# Side-chain changes in a minibinder for an N-acetyltransferase domain-containing protein

The target was an N-acetyltransferase domain-containing protein.

Target sequence: MQSSITIRRLDAADSHLPHVADWTFESWGHLSPDMSRQQWSEETAANCGAGGVPSVFVAERDGVPVGTASLVVDDMSIRRDLSPWLASVYVPTEQRGQGIASALVQRVEQEASDNGITTFHLYTPDQQSLYRRLGWQAVEDVDYRGERVTIMRRQLG

Starting binder: DDDDDDDDDEKMKMIMRFLKMLANNLKNFLKHIKKLFKEFLESGGDGEEDEEEFLKKVMAAIKSLARNQAQILKVILRQ

In silico complex, binder last:
Amino acid sequence: MQSSITIRRLDAADSHLPHVADWTFESWGHLSPDMSRQQWSEETAANCGAGGVPSVFVAERDGVPVGTASLVVDDMSIRRDLSPWLASVYVPTEQRGQGIASALVQRVEQEASDNGITTFHLYTPDQQSLYRRLGWQAVEDVDYRGERVTIMRRQLG
Amino acid sequence: DDDDDDDDDEKMKMIMRFLKMLANNLKNFLKHIKKLFKEFLESGGDGEEDEEEFLKKVMAAIKSLARNQAQILKVILRQ
């Protein structure tokens, strides 16, 4: 029998913070080659706000982390005008295909809506169809840090 | 036309969005602290261990707020 997934806010002092920071460092740390693993963990802790922007969320099954997503101030340095951002959406390979990423994205959307944010953005090189299915709209294709990426927008009513 | 005024208006809109984020973070912090106090008082506050756990949570919240406000201020001041 498979237990349910819960999604909660991550605190800067949370015991799961190092685990979440390791996931995102392994996934995207190469894009910031001057940043150490410890500096990356410190930036993750800095994003663990008490509500609104920034915030980090973690998905758990039986107290074990199975995914993360963030709402952050700054993610694309050439388009800071599009702040805030959905960023750092990660689900371990063995946990994929269970709707965890979708639930995490929806939790971030609820946080944005609860805090008066009606429009926010993400960029992605390769997950356009996932976000389109979740109601995100492609806005622009741009070259950023050596990659062709799509900026996508979510409008909340 | 007044194109120069439009550029200043867009910069001010961006700054105002970030200032609203600073204000919203303070509001959410106070809400969180109020919740922590309610939980502490409802538990009876009946031991040094309860006091230490409460203080740890409050200190973590203060530290998180300071980091978050600094991050937003850096974005406002950078460029």
């Amino acid at each position: 029998m498979q237990s349910s997934i819960t999604i909660r806010r991550l605190d800067a002092a949370d015991s799961h913070l190092p685990h979440v920071a390791d996931w995102t460092f392994e996934s995207w740390g190469h894009l910031s080659p001057d940043m150490s693993r410890q500096q990356w963990s410190e930036e993750t802790a800095a994003n663990c706000g008490a509500g609104g922007v920034p915030s980090v969320f973690v998905a758990e099954r039986d107290g074990v982390p199975v995914g993360t997503a963030s709402l952050v101030v700054d993610d694309m340095s050439i388009r800071r005008d599009l702040s805030p951002w959905l960023a750092s959406v990660y689900v371990p390979t063995e946990q994929r295909g269970q709707g965890i990423a979708s639930a995490l994205v929806q939790r971030v959307e609820q946080e944005a809506s609860d805090n008066g944010i009606t429009t926010f953005h993400l960029y992605t090189p390769d997950q356009q169809s996932l976000y389109r299915r979740l109601g995100w709209q492609a806005v622009e294709d741009v070259d950023y840090r050596g990659e062709r990426v799509t900026i996508m927008r979510r409008q909340l009513g | 036309d007044d194109d120069d005024d439009d550029d200043d208006d867009e910069k001010m809109k961006m700054i105002m969005r970030f200032l609203k984020m600073l204000a919203n973070n303070l509001k959410n912090f106070l809400k969180h602290i109020k919740k922590l106090f309610k939980e502490f008082l409802e538990s009876g506050g009946d031991g040094e261990e309860d006091e230490e756990e409460f203080l740890k949570k409050v200190m973590a919240a203060i530290k998180s707020l300071a980091r978050n406000q600094a991050q937003i201020l850096k974005v406002i001041l950078r460029q």

All structures and all effects of sequence changes were inferred from computational predictions rather than measured.

## 1. R17->Q and R67->Y

Changing the binder by R17->Q in helix 1 and R67->Y in helix 2 left the prediction about level, and the starting design remained the incumbent. R17 had hydrogen-bonded to the backbone of target D81 and S83; the shorter glutamine reached only S83. Y67 preserved the contact with target A46 and added a hydrogen bond to target E43. A loss and a gain may have cancelled, or neither may have mattered much.

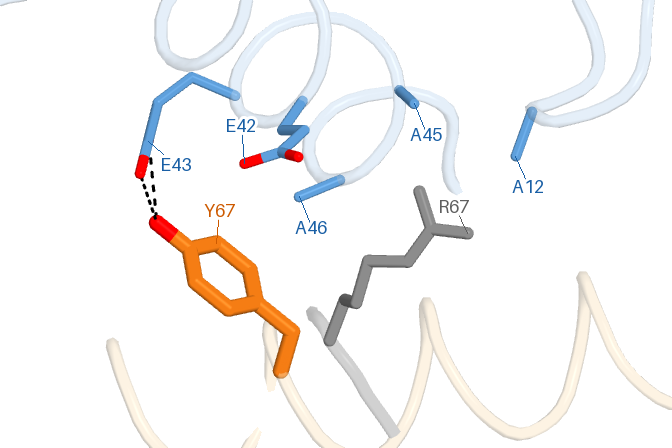
R67->Y near target E43 and A46, with the old side chain gray, the new one orange and target residues blue. Only one of the repeated predictions is pictured each time, with dashes for its possible hydrogen bonds; the text counts only contacts that most of the models share.

## 2. R17->M and V75->M

With R17->M and V75->M, the modelled interface improved, and both changes were carried forward. M17 exchanged arginine's hydrogen bonds for packing against target S83. On helix 2, V75 had rested against target V73 and D74, whereas M75 reached D74 and R80. Flexible, nonpolar methionine may have fitted these loop surfaces well, although neither change could be credited separately.

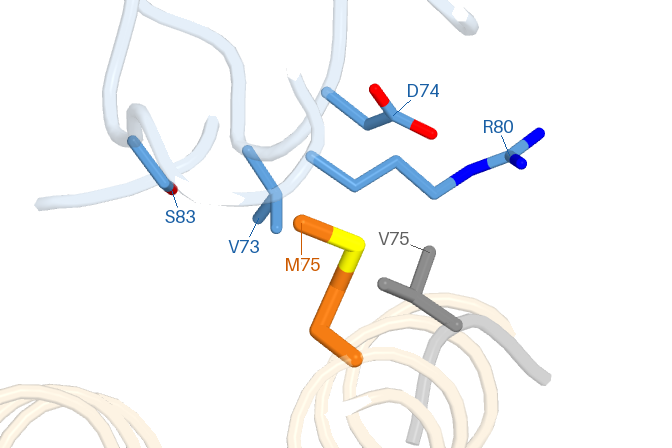
V75->M beside target V73, D74, R80 and S83.

## 3. N24->G

The helix 1 change N24->G came out behind in the prediction and was dropped. Asparagine had hydrogen-bonded to the backbone of target N115, while glycine made no lasting contact. Losing that bond was the simplest explanation, though glycine's low helix propensity could have contributed.

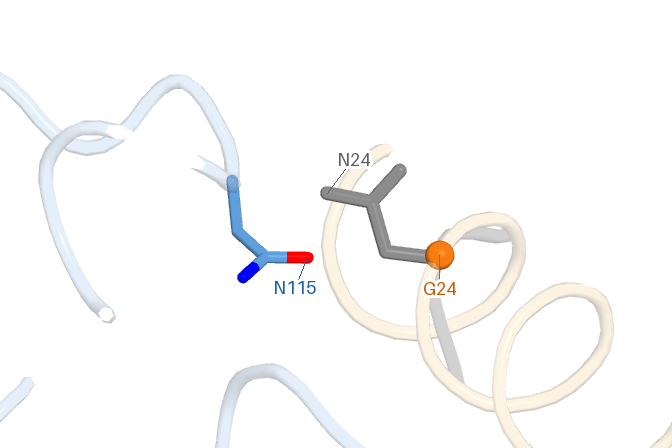
N24->G opposite target N115.

## 4. M21->L and N68->D

After M21->L and N68->D, the modelled interface deteriorated sharply, and the incumbent stood. Binder M21 had lain against target V53 and P84, while binder N68 had touched target P54 and hydrogen-bonded to the backbone of target A46. The variant could not be placed reliably, so its contacts were unknown. Branched leucine may have fitted poorly, or aspartate, which cannot donate a hydrogen bond as asparagine does, may have been mismatched with the backbone.

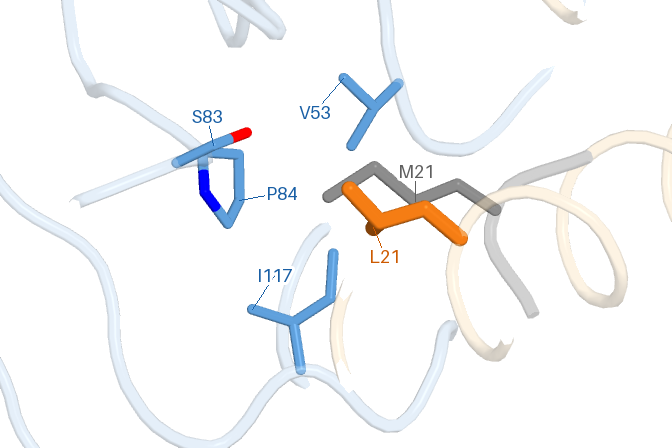
M21->L among target V53, S83, P84 and I117.

## 5. N28->G

N28->G in helix 1 came out far ahead in the prediction and gave the new incumbent. Asparagine had contacted target A50 and G51, with hydrogen bonds to the G51 backbone and to target N115. Glycine only grazed A50 and G51, but packing appeared elsewhere: binder N24 against target N115, binder H32 against target D11, and binder A60 against target A12. Removing the side chain probably let the binder settle more snugly over this glycine-rich loop, which outweighed the lost hydrogen bonds.

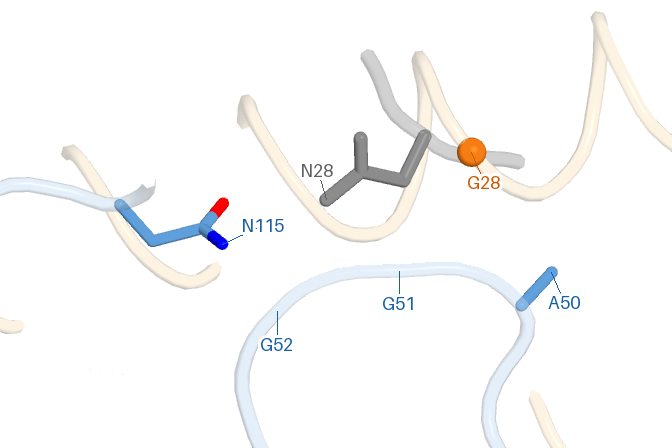
N28->G beside target A50, G51, G52 and N115.

## 6. A60->M and S64->D

Together, A60->M and S64->D in helix 2 put the design far behind in the prediction, and neither was kept. Binder A60 had sat against target A12 and A13, and binder S64 had touched target A46 and hydrogen-bonded to its backbone. No dependable arrangement emerged for the variant. Extra bulk at position 60 or a charge near the target backbone at position 64 could have been responsible.

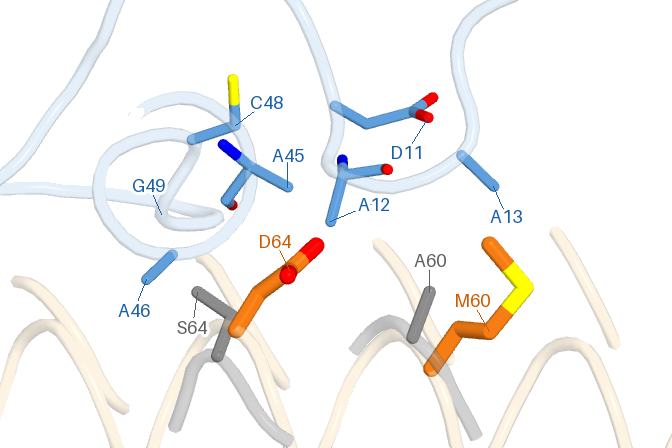
S64->D and A60->M, laid onto the earlier design's pose, near target A12, A13, A46 and C48.

## 7. K20->Q

The modelled interface improved with K20->Q, which joined the incumbent. Lysine at this helix 1 position had had no consistent partner, and glutamine merely brushed target N115. So light a contact did not explain the gain, though removing a positive charge at the rim of the interface may have helped.

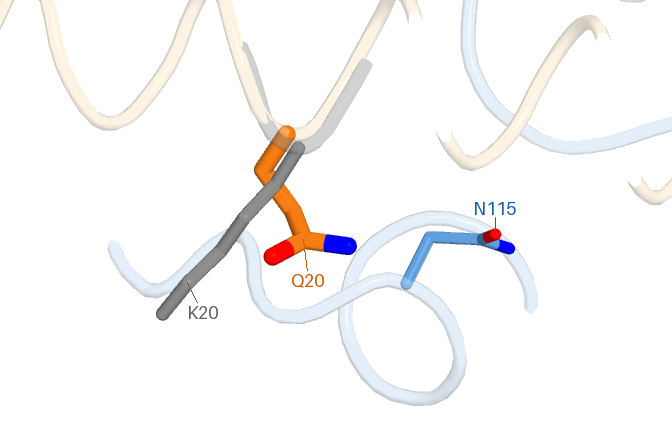
K20->Q near target N115.

## 8. F18->H and R67->H

F18->H with R67->H made the modelled interface deteriorate greatly, and the pair was discarded. H18 hydrogen-bonded to target S83, where phenylalanine had provided packing. In the incumbent, R67 formed a salt bridge with target E43, lay along A46 and hydrogen-bonded to N47 of the same target helix. The shorter, largely neutral histidine retained only the A46 contact.

Binder N25 also lost its bond to the backbone of target V53, and binder S64 its packing against A46. New contacts from S64 to the backbone of target C48 and from binder M75 to target V73 evidently did not compensate. Either change could have caused the decline.

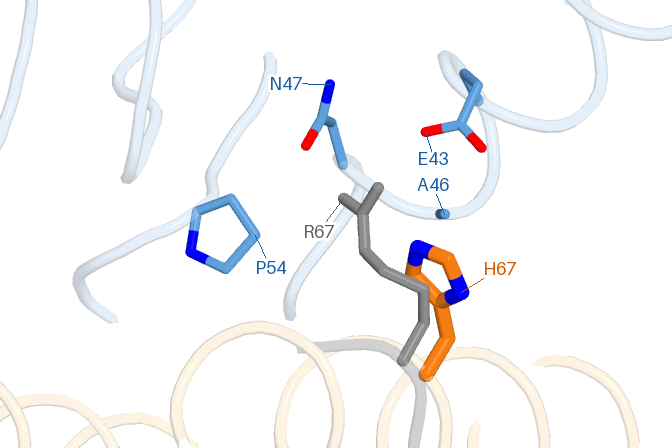
R67->H facing target E43, A46, N47 and P54.

## 9. F18->R

On its own, F18->R fell far behind the incumbent in the prediction and was rejected. The phenyl ring had leaned on the target loop at S83, and the variant's placement was too uncertain to read contacts from. The result suggested that this site suited a nonpolar ring better than a long, charged side chain.

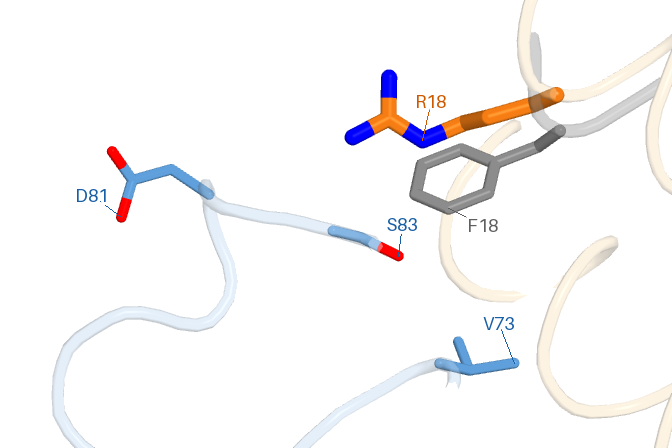
F18->R near target V73, D81 and S83.

## 10. F18->R and R78->Q

When F18->R was combined with R78->Q, the modelled interface again deteriorated steeply, leaving the incumbent in place. R18 hydrogen-bonded to the backbone of target R80 instead of resting on target S83. Binder M17 lost target P84, although binder M14 and M75 gained contacts with target D81 and V73, respectively. Q78 found no regular partner but removed a positive charge close to target R80. Any relief of that repulsion was apparently too small to offset the arginine at position 18.

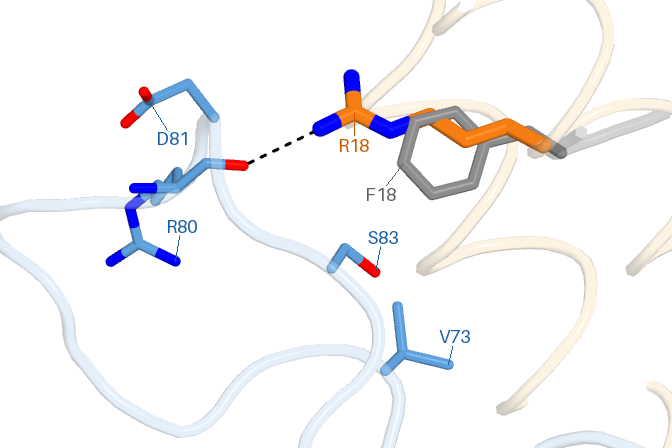
F18->R with target V73, R80, D81 and S83.

## 11. I72->V

I72->V in helix 2 came out behind in the prediction and was not retained. Isoleucine had made a hydrophobic contact with target V73, which valine, one carbon smaller, scarcely reached. Because nonpolar packing depends on close approach, that small gap probably accounted for the loss.

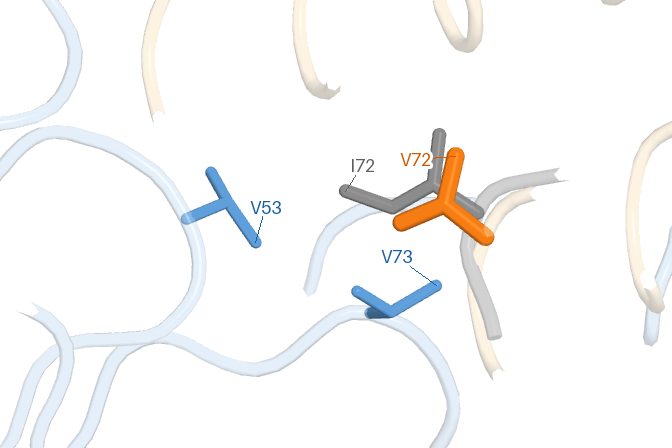
I72->V beside target V53 and V73.

## 12. G28->E and R67->L

A large deterioration of the modelled interface followed G28->E and R67->L, and both were set aside. E28 put a side chain back against target A50 and G51. L67 still touched target A46 but could supply neither the salt bridge to target E43 nor the hydrogen bond to target N47.

Elsewhere, binder N24 lost its hold on target N115 and binder M17 lost target P84, while binder M14 gained target D81 and binder M75 gained target D74 and R80. Renewed crowding at the loop and the loss of arginine's polar contacts were both plausible causes.

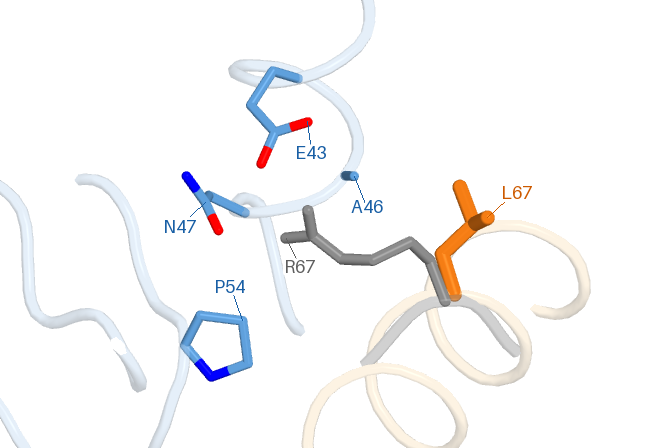
R67->L facing target E43, A46, N47 and P54.

## 13. M17->L

M17->L made little difference to the prediction, so methionine stayed. It had fitted against target S83 and P84, whereas leucine only skimmed those residues and target I117. Binder M75 gained contact with target V73, and binder R67 lost its hydrogen bond to target N47. Position 17 appeared to tolerate either nonpolar shape.

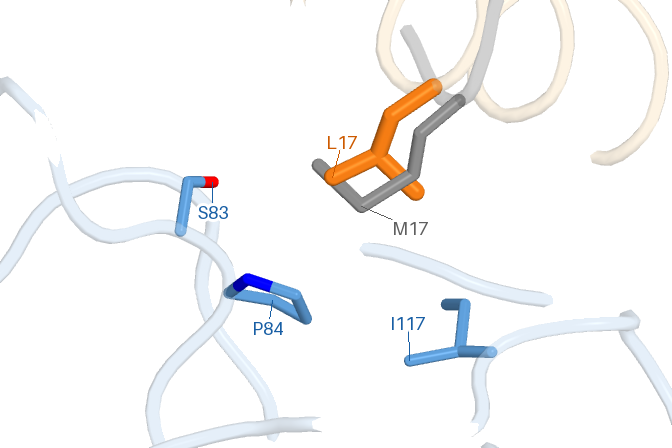
M17->L near target S83, P84 and I117.

## 14. N25->W and I72->W

The variant carrying N25->W and I72->W finished far behind in the prediction and went no further. Binder N25 had hydrogen-bonded to the backbone of target V53, and binder I72 had met target V73. The model gave no trustworthy placement for the variant. One or both indole rings may have been too large, and the amide at position 25 was also gone.

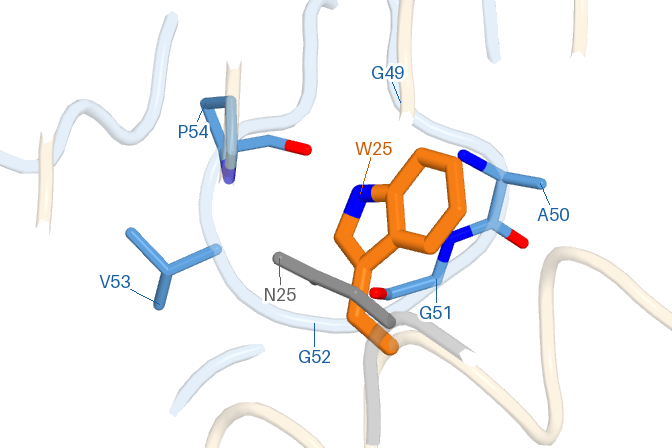
N25->W, laid onto the earlier design's pose, beside the target loop from G49 to P54.

## 15. A60->R

With A60->R, the prediction was roughly unchanged, and the incumbent was retained. Alanine had touched target A12; arginine instead lay against target Q39 and formed a salt bridge with target E42. The binder adopted a different pose, so the tie did not show that arginine would fit in alanine's place.

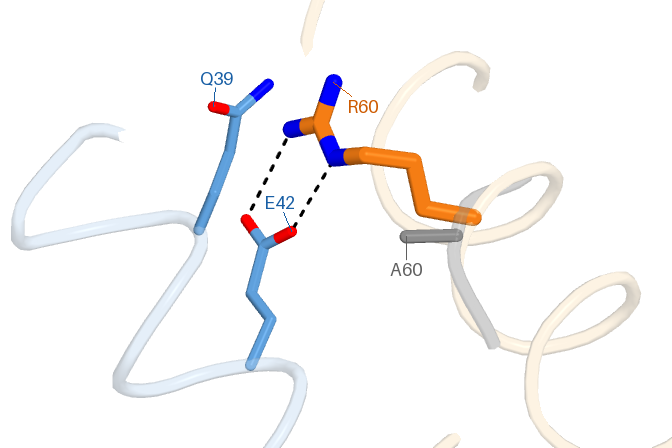
A60->R near target Q39 and E42, with the old binder laid onto the new pose.

## 16. S64->L

The modelled interface deteriorated severely with S64->L, and serine was kept. Leucine still contacted target A46 but had no hydroxyl to bond to its backbone. Binder H32 lost target D11, binder A60 lost target A12, and binder R67 lost its hydrogen bond to target N47. These scattered losses suggested that the larger side chain had propped the binder away from the target.

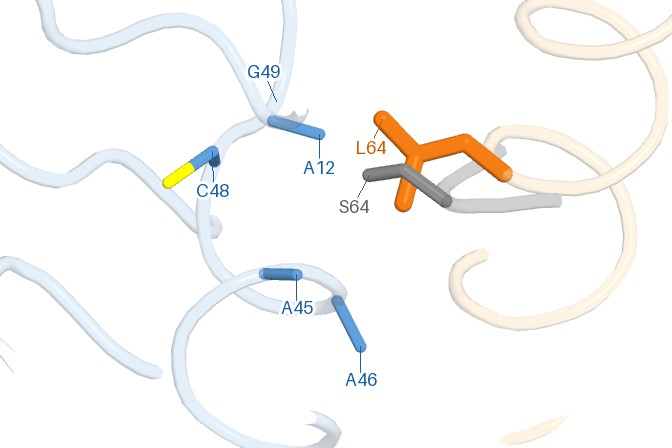
S64->L among target A12, A45, A46, C48 and G49.

## The final design and what the predictions favored

The best design was the incumbent established in trial 7. It carried R17->M, K20->Q, N28->G and V75->M, came out far ahead of the start in the prediction, and had a confidently modelled interface.

Final binder: DDDDDDDDDEKMKMIMMFLQMLANNLKGFLKHIKKLFKEFLESGGDGEEDEEEFLKKVMAAIKSLARNQAQILKMILRQ

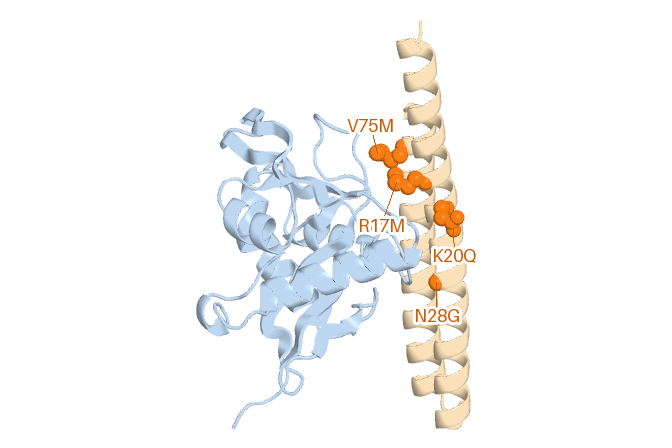
The whole final complex, with the target pale blue, the binder pale orange and side chains that differ from the start as orange spheres.

The predictions favored a nonpolar face of binder M17, F18, M21 and I72 against the target loops bearing V53, V73, S83 and P84. Position 17 accepted methionine or leucine, while position 72 preferred isoleucine's reach to valine's. Neutral glutamine was preferred to lysine at position 20; the contribution of M75 was never isolated.

Compact polar side chains on the binder anchored it to the target backbone: N24 at N115, N25 at V53, and S64 and N68 at A46. Binder R67 paired with target E43 and N47, although its replacements were only tested alongside other changes. Opposite target A50 and G51, the predictions favored glycine at binder position 28.

The single changes to avoid were arginine at 18, glycine at 24, leucine at 64 and valine at 72. Paired trials cautioned, less directly, against acidic residues at 28, 64 or 68 and tryptophan at 25 or 72. Overall, the modelled target favored a binder that could lie close, with little bulk at positions 28 and 64 and well-fitted nonpolar side chains against the neighboring loops.